User: The target is a PH domain-containing protein from Cytophagales, and the starting binder is an antibody Fv, with each chain numbered sequentially as shown.

Target sequence: MEKRWVDKIYTFLVDAEGQPVSKKFDLDKNVKVVHGIVMSSDKPNLLFYRGSQRIELSGEELYPEDFESKMFMSGLAVPPDQKYKSLGNGVVAGNGELKIQFKDTHNPNAAFSAYKVIIGLLCEMK

Starting heavy-chain and light-chain sequences: VH: EVQLQQPGPVLVKPGASVRMSCKASGYTFTDHPMNWVKQSHGKSLEWIGIIDTINGETKYNQKFKGKATLTVDTSSSTAYMELNSLTSEDSAVYYCTRSILINYLFYSLDYWGQGTSVTVSS VL: DVVLTQTPLSLPVNIGDQASISCKSTKSLVSRTGYNGLDWYLQKPGQSPQLLIYLASNRYSGVPDRFSGSGSGTDFTLKISRVEAEDLGVYYCFQTYYIPTFGSGTKLEIK

Backbone model:
Amino acid sequence: MEKRWVDKIYTFLVDAEGQPVSKKFDLDKNVKVVHGIVMSSDKPNLLFYRGSQRIELSGEELYPEDFESKMFMSGLAVPPDQKYKSLGNGVVAGNGELKIQFKDTHNPNAAFSAYKVIIGLLCEMK
Amino acid sequence: EVQLQQPGPVLVKPGASVRMSCKASGYTFTDHPMNWVKQSHGKSLEWIGIIDTINGETKYNQKFKGKATLTVDTSSSTAYMELNSLTSEDSAVYYCTRSILINYLFYSLDYWGQGTSVTVSS
Amino acid sequence: DVVLTQTPLSLPVNIGDQASISCKSTKSLVSRTGYNGLDWYLQKPGQSPQLLIYLASNRYSGVPDRFSGSGSGTDFTLKISRVEAEDLGVYYCFQTYYIPTFGSGTKLEIK
């Protein structure tokens, strides 16, 4: 029986310099397991140099506070199915939620302007 | 309006090197990786490589490793390509073209320079 | 390397005809979530290539609705429902699923 794969996308805006953003997104009740995570932005330079976050998924802390967003941004010419950072055997969704505690931090290589943070989850559906 | 400005035709001798520019305007240079594409004699298109305009990291088509060198100057919003050890096989039109994120998994090439024609004298 | 083979290489048409161009890939271009990493570009005479279709079937901004793309995996098609003079030129498919490659090109020209 083949797994059914779906991308789940969550977004939020950073519209003030140094803005902390706390977001909580309910997972689709039809998600069985989350297998991967990727981050992107409409302004990749700002996310690359300025972004960090704590990530909790379904009650489990996956990444501690100040984990740099660039660690989730995909490199050049990477095949699409390999762009996600793997969560190993996966995180069981359990009708839980994605919690993000995001922090924008000053960086001389990237002057602030408002930017959108995009979080993609690679999901196995029920 | 997005523009990628490339220099006009150049004539070079066999064995020499050429460095061509691609000046970006109308958008934030560091938001979009830059690609280079070779067009031989009006038809065949070949992807040469891509450079990350944030950090200068490159990925090359294996055919062009050792032939082409991609660099960027972020302060001037300019990408460069150098071709070395030129032969008649290198005579072509060379385009710069930017990647656009069309979804977080895929990029497309939405804006192209007008191309630089390189002629290696016989 | 992924080879994209286009047929036909030359497609003579009359204005108002329907045109159909095939692109076949030596490897599957569909992601596990169903996206196909294949674009179509048009290079009009004396111009740079321009993006027409992305992700196999999506028209890029400003592209007329007479252009449509279809297909998945290894077989892709670009159709033009009613050819106009401004549609003449060379059409290329292009994949970015792997190290990027262009198709062989199809020249759309007047009979």

Every structure here is computed, and each binding change reflects how a structure prediction model scores that variant's interface; nothing is measured. Take the starting Fv as the parent. What happens with the double mutant heavy-chain Asp31Leu/Leu101Tyr?

Advisor: It scores far below the parent, which stays as it is. In CDR-H1, the parent's Asp31 lies against the target's Lys43 and Pro44; Leu31 keeps only Lys43. In CDR-H3, Leu101 grazes the target's Ser40 and Ser41, while Tyr101 merely grazes Pro44. Leucine has nothing polar to offer Lys43, which may contribute, but this pair cannot show which replacement does the harm.

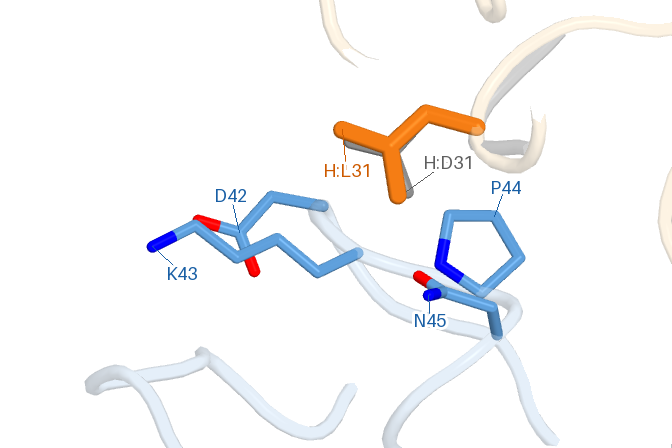
Close-up of heavy-chain Asp31Leu, with the old side chain gray, the new one orange and the target's Asp42, Lys43, Pro44 and Asn45 blue. Each close-up shows one of several predicted models, with close polar atoms joined by dashes; some don't hold up in repeat predictions, and the text doesn't count them.

User: Now the light chain. What does Arg32Val do in CDR-L1?

Advisor: Predicted binding is improved, so Val32 is carried forward into a new parent. Arg32 forms a salt bridge with the target's Asp81 and also packs against Trp5 and Leu122. Valine gives up the salt bridge and Leu122, yet still packs on Trp5 and Asp81. The backbone hydrogen bond to Asp81 survives too, since it does not need the arginine side chain. A plausible reading is that a compact, nonpolar residue suits the surface beside Trp5 better than a long, charged one.

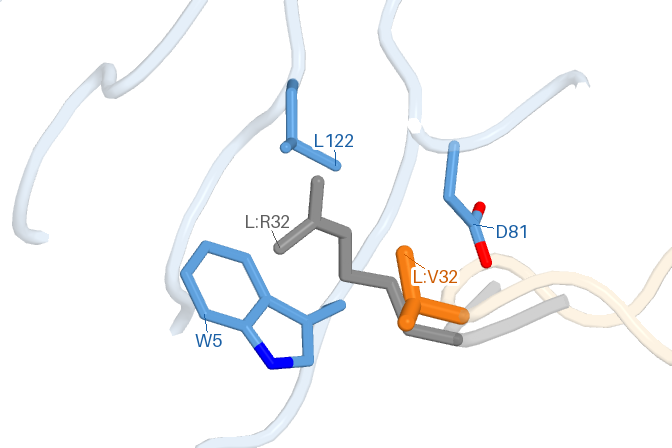
Close-up of light-chain Arg32Val beside the target's Trp5, Asp81 and Leu122.

User: Back to CDR-H3 with heavy-chain Leu105Tyr. How does that mutant compare?

Advisor: The replacement is strongly disfavored by the calculation, and the parent keeps Leu105. That leucine packs on the target's Pro80, Lys83 and Tyr84, and its backbone hydrogen-bonds to Lys83. Tyr105 touches the same residues and gains a hydrogen bond to Asp7, but the backbone bond to Lys83 disappears. Tyrosine's extra bulk probably disturbs how the loop sits there, and the new polar contact does not make up for it.

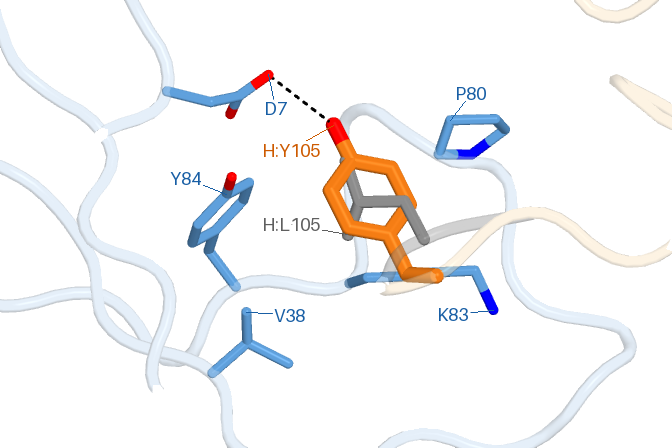
Close-up of heavy-chain Leu105Tyr with the target's Asp7, Val38, Pro80, Lys83 and Tyr84.

User: And its neighbor, heavy-chain Tyr104Asp?

Advisor: This one is predicted to destabilize the complex badly, so Tyr104 stays. The parent's tyrosine packs on the target's Asp7, Ile9, Val38, Tyr84 and Gly120, and hydrogen-bonds to Asp7 and Tyr84. Asp104 retains packing on Ile9, adds Ile118, and makes a backbone hydrogen bond to Ser40. The likely problem is that a small, negatively charged side chain replaces an aromatic ring on a largely nonpolar patch.

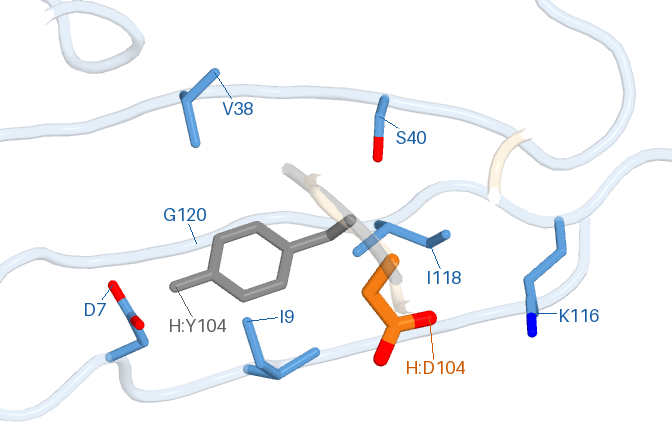
Close-up of heavy-chain Tyr104Asp among the target's Asp7, Ile9, Val38, Ser40, Lys116, Ile118 and Gly120.

User: What about one replacement in each chain: heavy-chain Asn103Leu with light-chain Ile99Leu?

Advisor: The double mutant scores below the parent, and neither replacement is kept. Position 103, in CDR-H3, has no steady target contact before or after. In CDR-L3, Ile99 only brushes the target's Ala77, and Leu99 loses even that. Elsewhere, light-chain Tyr35 lets go of Asp7 while light-chain Thr33 gains a hydrogen bond to it. These contacts do not clearly explain the drop.

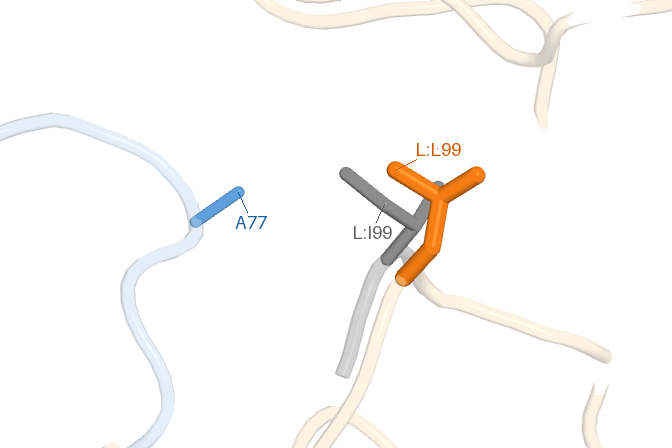
Close-up of light-chain Ile99Leu near the target's Ala77.

User: Suppose heavy-chain Asn103Leu is paired with heavy-chain Asp31Asn instead.

Advisor: Predicted binding is reduced, and the parent is unchanged. Asn31 keeps Asp31's packing on the target's Lys43 and Pro44, and its side chain adds a hydrogen bond to the backbone of Asn45. Leu103 again finds no steady partner. Meanwhile heavy-chain Tyr104 stops packing on Asp7, and light-chain Tyr35 loses its contacts there. The local gain at position 31 does not rescue the pair, though the contacts alone cannot assign the blame.

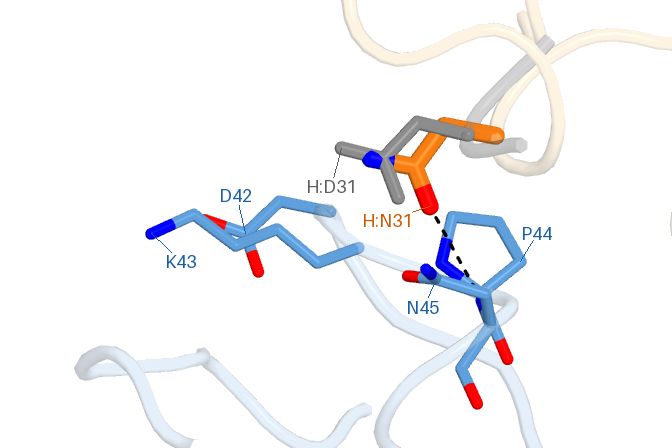
Close-up of heavy-chain Asp31Asn with the target's Asp42, Lys43, Pro44 and Asn45.

User: How does the light-chain double mutant Val32Ile/Ile99Gly fare?

Advisor: Its predicted binding is essentially unchanged, so the parent stands. Ile32 reproduces Val32's packing on the target's Trp5 and Asp81, along with the backbone hydrogen bond to Asp81. Gly99 drops the faint touch on Ala77. Valine and isoleucine are both compact and nonpolar, which may be why they look interchangeable here, although the two replacements were only tried together.

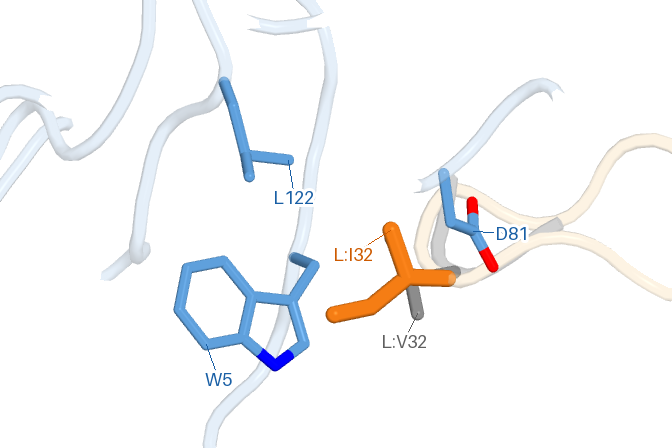
Close-up of light-chain Val32Ile with the target's Trp5, Asp81 and Leu122.

User: Next is a triple mutant: heavy-chain Asp31Asn/Leu105Tyr with light-chain Val32Arg.

Advisor: It is computed to be very unfavorable, and nothing is carried forward. Asn31 again bonds to the backbone of the target's Asn45. Arg32 regains Leu122 and a side-chain hydrogen bond to the backbone of Asp81. Tyr105 bonds to Asp7 but once more lacks the backbone bond to Lys83. Leu105Tyr does similar damage alone, so it probably accounts for much of the fall, with the share of the others unresolved.

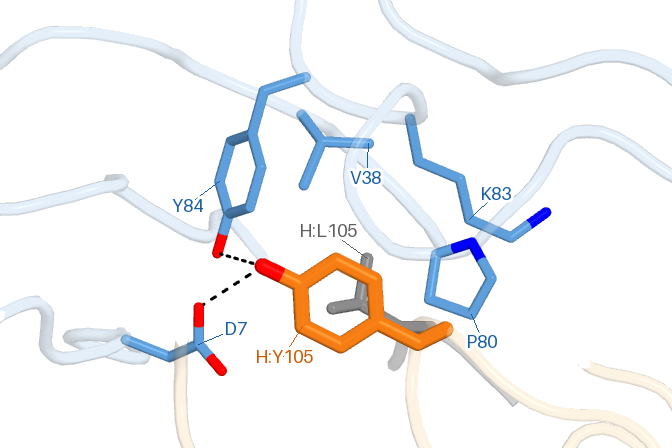
Close-up of heavy-chain Leu105Tyr, from the triple mutant, with the target's Asp7, Val38, Pro80, Lys83 and Tyr84.

User: And heavy-chain Tyr104Phe/Leu105Tyr combined with light-chain Val30Leu?

Advisor: This mutant, too, scores far below the parent, which remains in place. Phe104 still packs on the target's Ile9, Val38 and Gly120 and reaches Ile118, but it loses Tyr104's hydrogen bonds to Asp7 and Tyr84. Tyr105 no longer packs on Lys83 or bonds to it through the backbone. In CDR-L1, Val30 grazes Asp81, whereas Leu30 has no steady contact. Tyr105 is again the likeliest culprit, so the result says little about Phe104 itself.

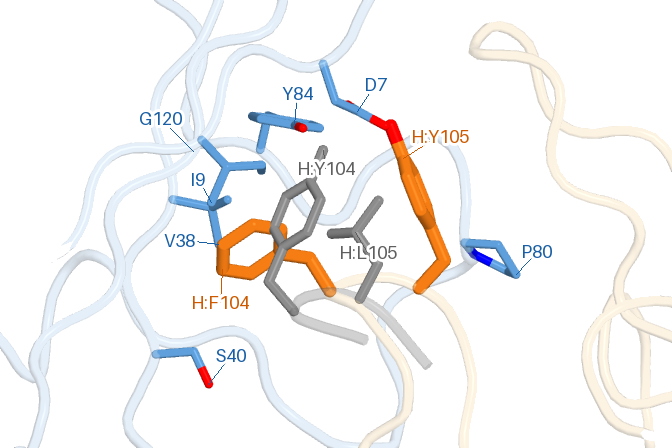
Close-up of heavy-chain Tyr104Phe and Leu105Tyr with the target's Asp7, Ile9, Val38, Ser40, Pro80, Tyr84 and Gly120.

User: What if two other heavy-chain positions change together, Ile50Ser in CDR-H2 and Phe106His in CDR-H3?

Advisor: The calculation strongly disfavors the pair, and the parent keeps both original residues. Ile50 packs on the target's Leu76, which Ser50 hardly reaches. Phe106 packs on Pro80, and His106 has no steady contact. The modelled binding pose also shifts. Swapping two nonpolar side chains for more polar ones likely weakens the hold on Leu76 and Pro80, but their effects cannot be separated.

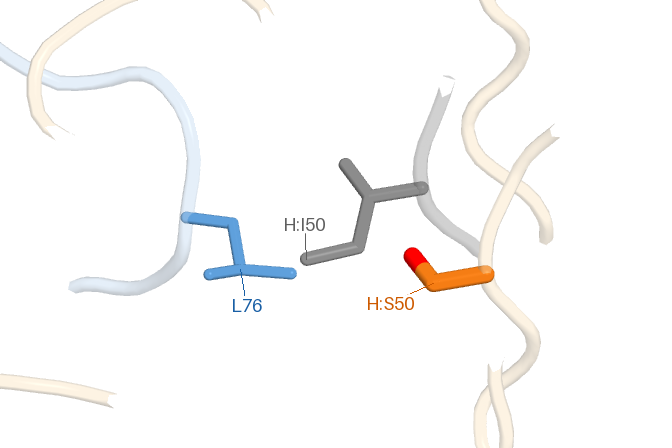
Close-up of heavy-chain Ile50Ser beside the target's Leu76.

User: Does heavy-chain Asn103Leu behave differently as a single mutant?

Advisor: No, predicted binding is still reduced, so Asn103 stays. Neither residue touches the target steadily. The changes lie elsewhere: heavy-chain Ile54 loses its backbone hydrogen bond to the target's Tyr49, and heavy-chain Tyr104 no longer packs on Asp7. An indirect effect on the loops is possible, but the contacts do not establish one.

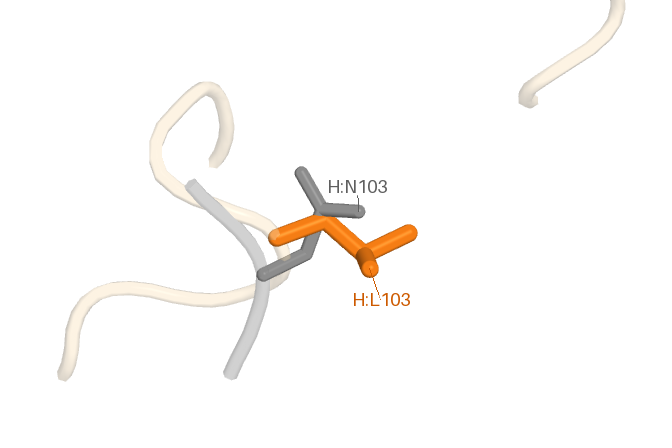
Close-up of heavy-chain Asn103Leu, with no target residue near enough to be drawn.

User: Then consider heavy-chain Leu101Tyr on its own.

Advisor: That replacement alone is predicted to destabilize the complex severely, and the parent holds on to Leu101. The leucine rests lightly against the target's Ser40, Ser41 and Ile118; Tyr101 has no steady contact. Heavy-chain Ile54 also loses its packing on Phe48 and its backbone bond to Tyr49. The larger, more polar tyrosine may simply be a poor match for the leucine's place.

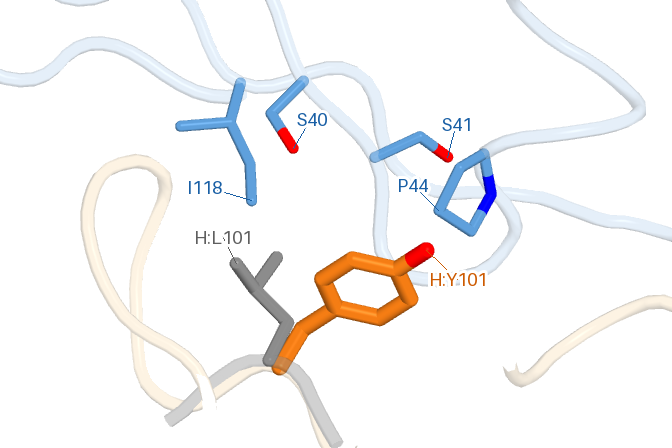
Close-up of heavy-chain Leu101Tyr with the target's Ser40, Ser41, Pro44 and Ile118.

User: How about the light-chain triple mutant Ser31Ala/Thr33His/Ile99Leu?

Advisor: It scores far below the parent, which is retained. Before the change, Thr33 packs on the target's Trp5, Val6 and Asp7, while Ser31 and Ile99 graze Asp81 and Ala77. Afterward, the model cannot place any of the new side chains reliably, so their contacts cannot be read. Histidine is bulkier than threonine and may fit poorly, but that remains a guess among joint replacements.

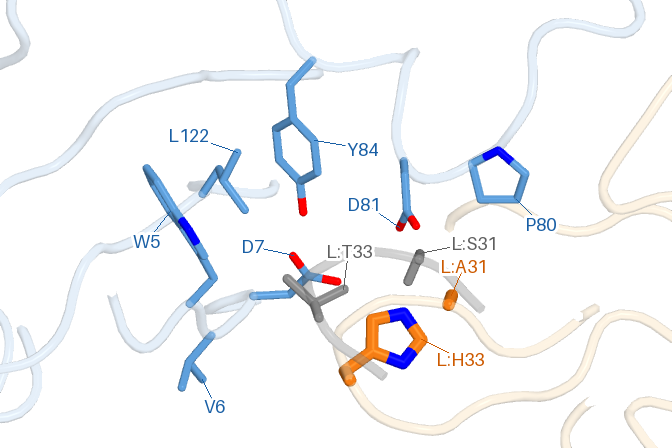
Close-up of light-chain Ser31Ala and Thr33His with the target's Trp5, Val6, Asp7, Pro80, Asp81, Tyr84 and Leu122.

User: Now heavy-chain Asp31Asn together with light-chain Pro100Phe.

Advisor: The pair is predicted to stabilize the complex, and both replacements enter the new parent. Asn31 keeps the target's Lys43 and Pro44, adds packing on Asn45, and hydrogen-bonds to both the side chain and the backbone of Asn45. In CDR-L3, Pro100 brushes Ala77, while Phe100 has no steady contact in this model. Asparagine's neutral, polar side chain seems well suited to Asn45, but the gain belongs to the pair.

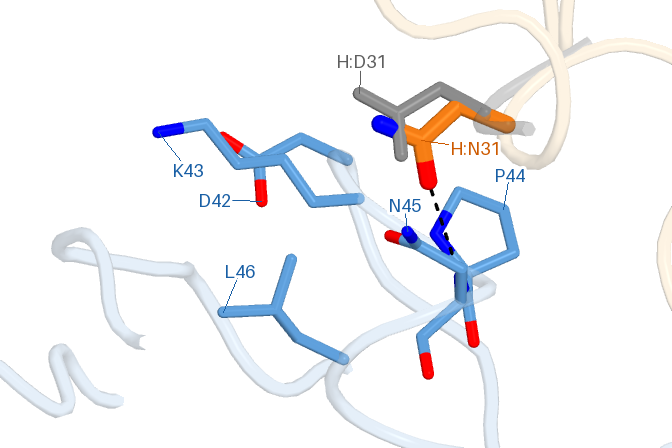
Close-up of heavy-chain Asp31Asn with the target's Asp42, Lys43, Pro44, Asn45 and Leu46.

User: From that parent, what comes of heavy-chain Ile51Trp/Tyr104Phe plus light-chain Tyr98Asp?

Advisor: The triple mutant is favored by the calculation, and all three replacements are carried forward. Phe104 gives up Tyr104's hydrogen bonds to the target's Asp7 and Tyr84, yet still packs on Asp7, Ile9, Val38 and Gly120, and gains a backbone bond to Ser40. In CDR-H2, Ile51 grazes Leu76 and Trp51 has no steady contact. Asp98, in CDR-L3, brushes Pro79 just as Tyr98 does. Keeping an aromatic ring on the nonpolar patch may matter more than the hydroxyl, but the three replacements are not separated.

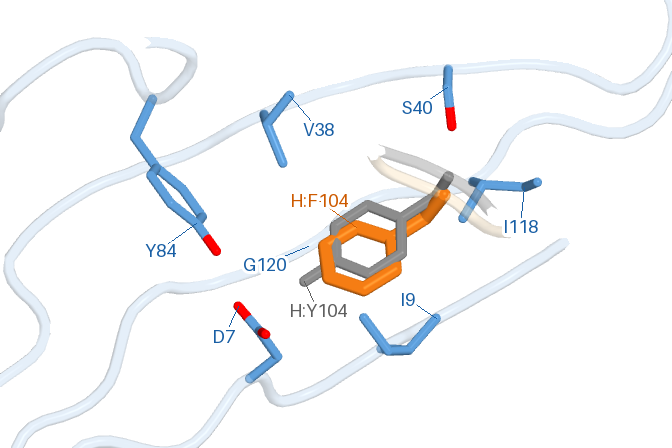
Close-up of heavy-chain Tyr104Phe with the target's Asp7, Ile9, Val38, Ser40, Tyr84, Ile118 and Gly120.

User: Which design finishes as the overall best?

Advisor: That last mutant does, and it scores far above the starting Fv. It carries heavy-chain Asp31Asn/Ile51Trp/Tyr104Phe and light-chain Arg32Val/Tyr98Asp/Pro100Phe.

Final heavy-chain and light-chain sequences: VH: EVQLQQPGPVLVKPGASVRMSCKASGYTFTNHPMNWVKQSHGKSLEWIGIWDTINGETKYNQKFKGKATLTVDTSSSTAYMELNSLTSEDSAVYYCTRSILINFLFYSLDYWGQGTSVTVSS VL: DVVLTQTPLSLPVNIGDQASISCKSTKSLVSVTGYNGLDWYLQKPGQSPQLLIYLASNRYSGVPDRFSGSGSGTDFTLKISRVEAEDLGVYYCFQTYDIFTFGSGTKLEIK

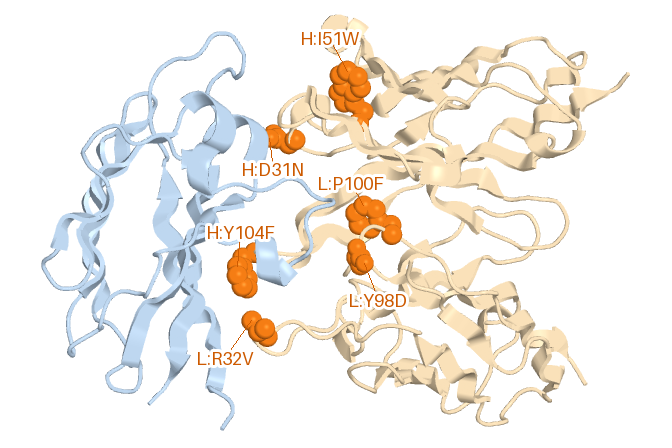
The whole final complex, with the target pale blue, the binder pale orange and the side chains that differ from the start shown as orange spheres.

User: So what does this target want from a binder?

Advisor: The predictions favor a mostly nonpolar CDR-H3. Leu105 should stay, since tyrosine there fares very badly even alone, and so should Leu101. Position 104 calls for an aromatic ring against the target's Ile9 and Val38: aspartate fails, while phenylalanine is accepted in the best design. Ile50 and Phe106 appear to be useful nonpolar contacts for Leu76 and Pro80, though they were only tested together.

At light-chain position 32, a compact nonpolar residue beside Trp5 is favored over arginine, despite the lost salt bridge. Thr33 is best left in place, on weaker evidence. At heavy-chain position 31, asparagine looks promising beside Asn45, but it appears in both favorable and unfavorable combinations. Asn103 is worth keeping even though no contact explains why. The separate contributions of Trp51, Asp98 and Phe100 remain open, as does whether any of these designs really binds.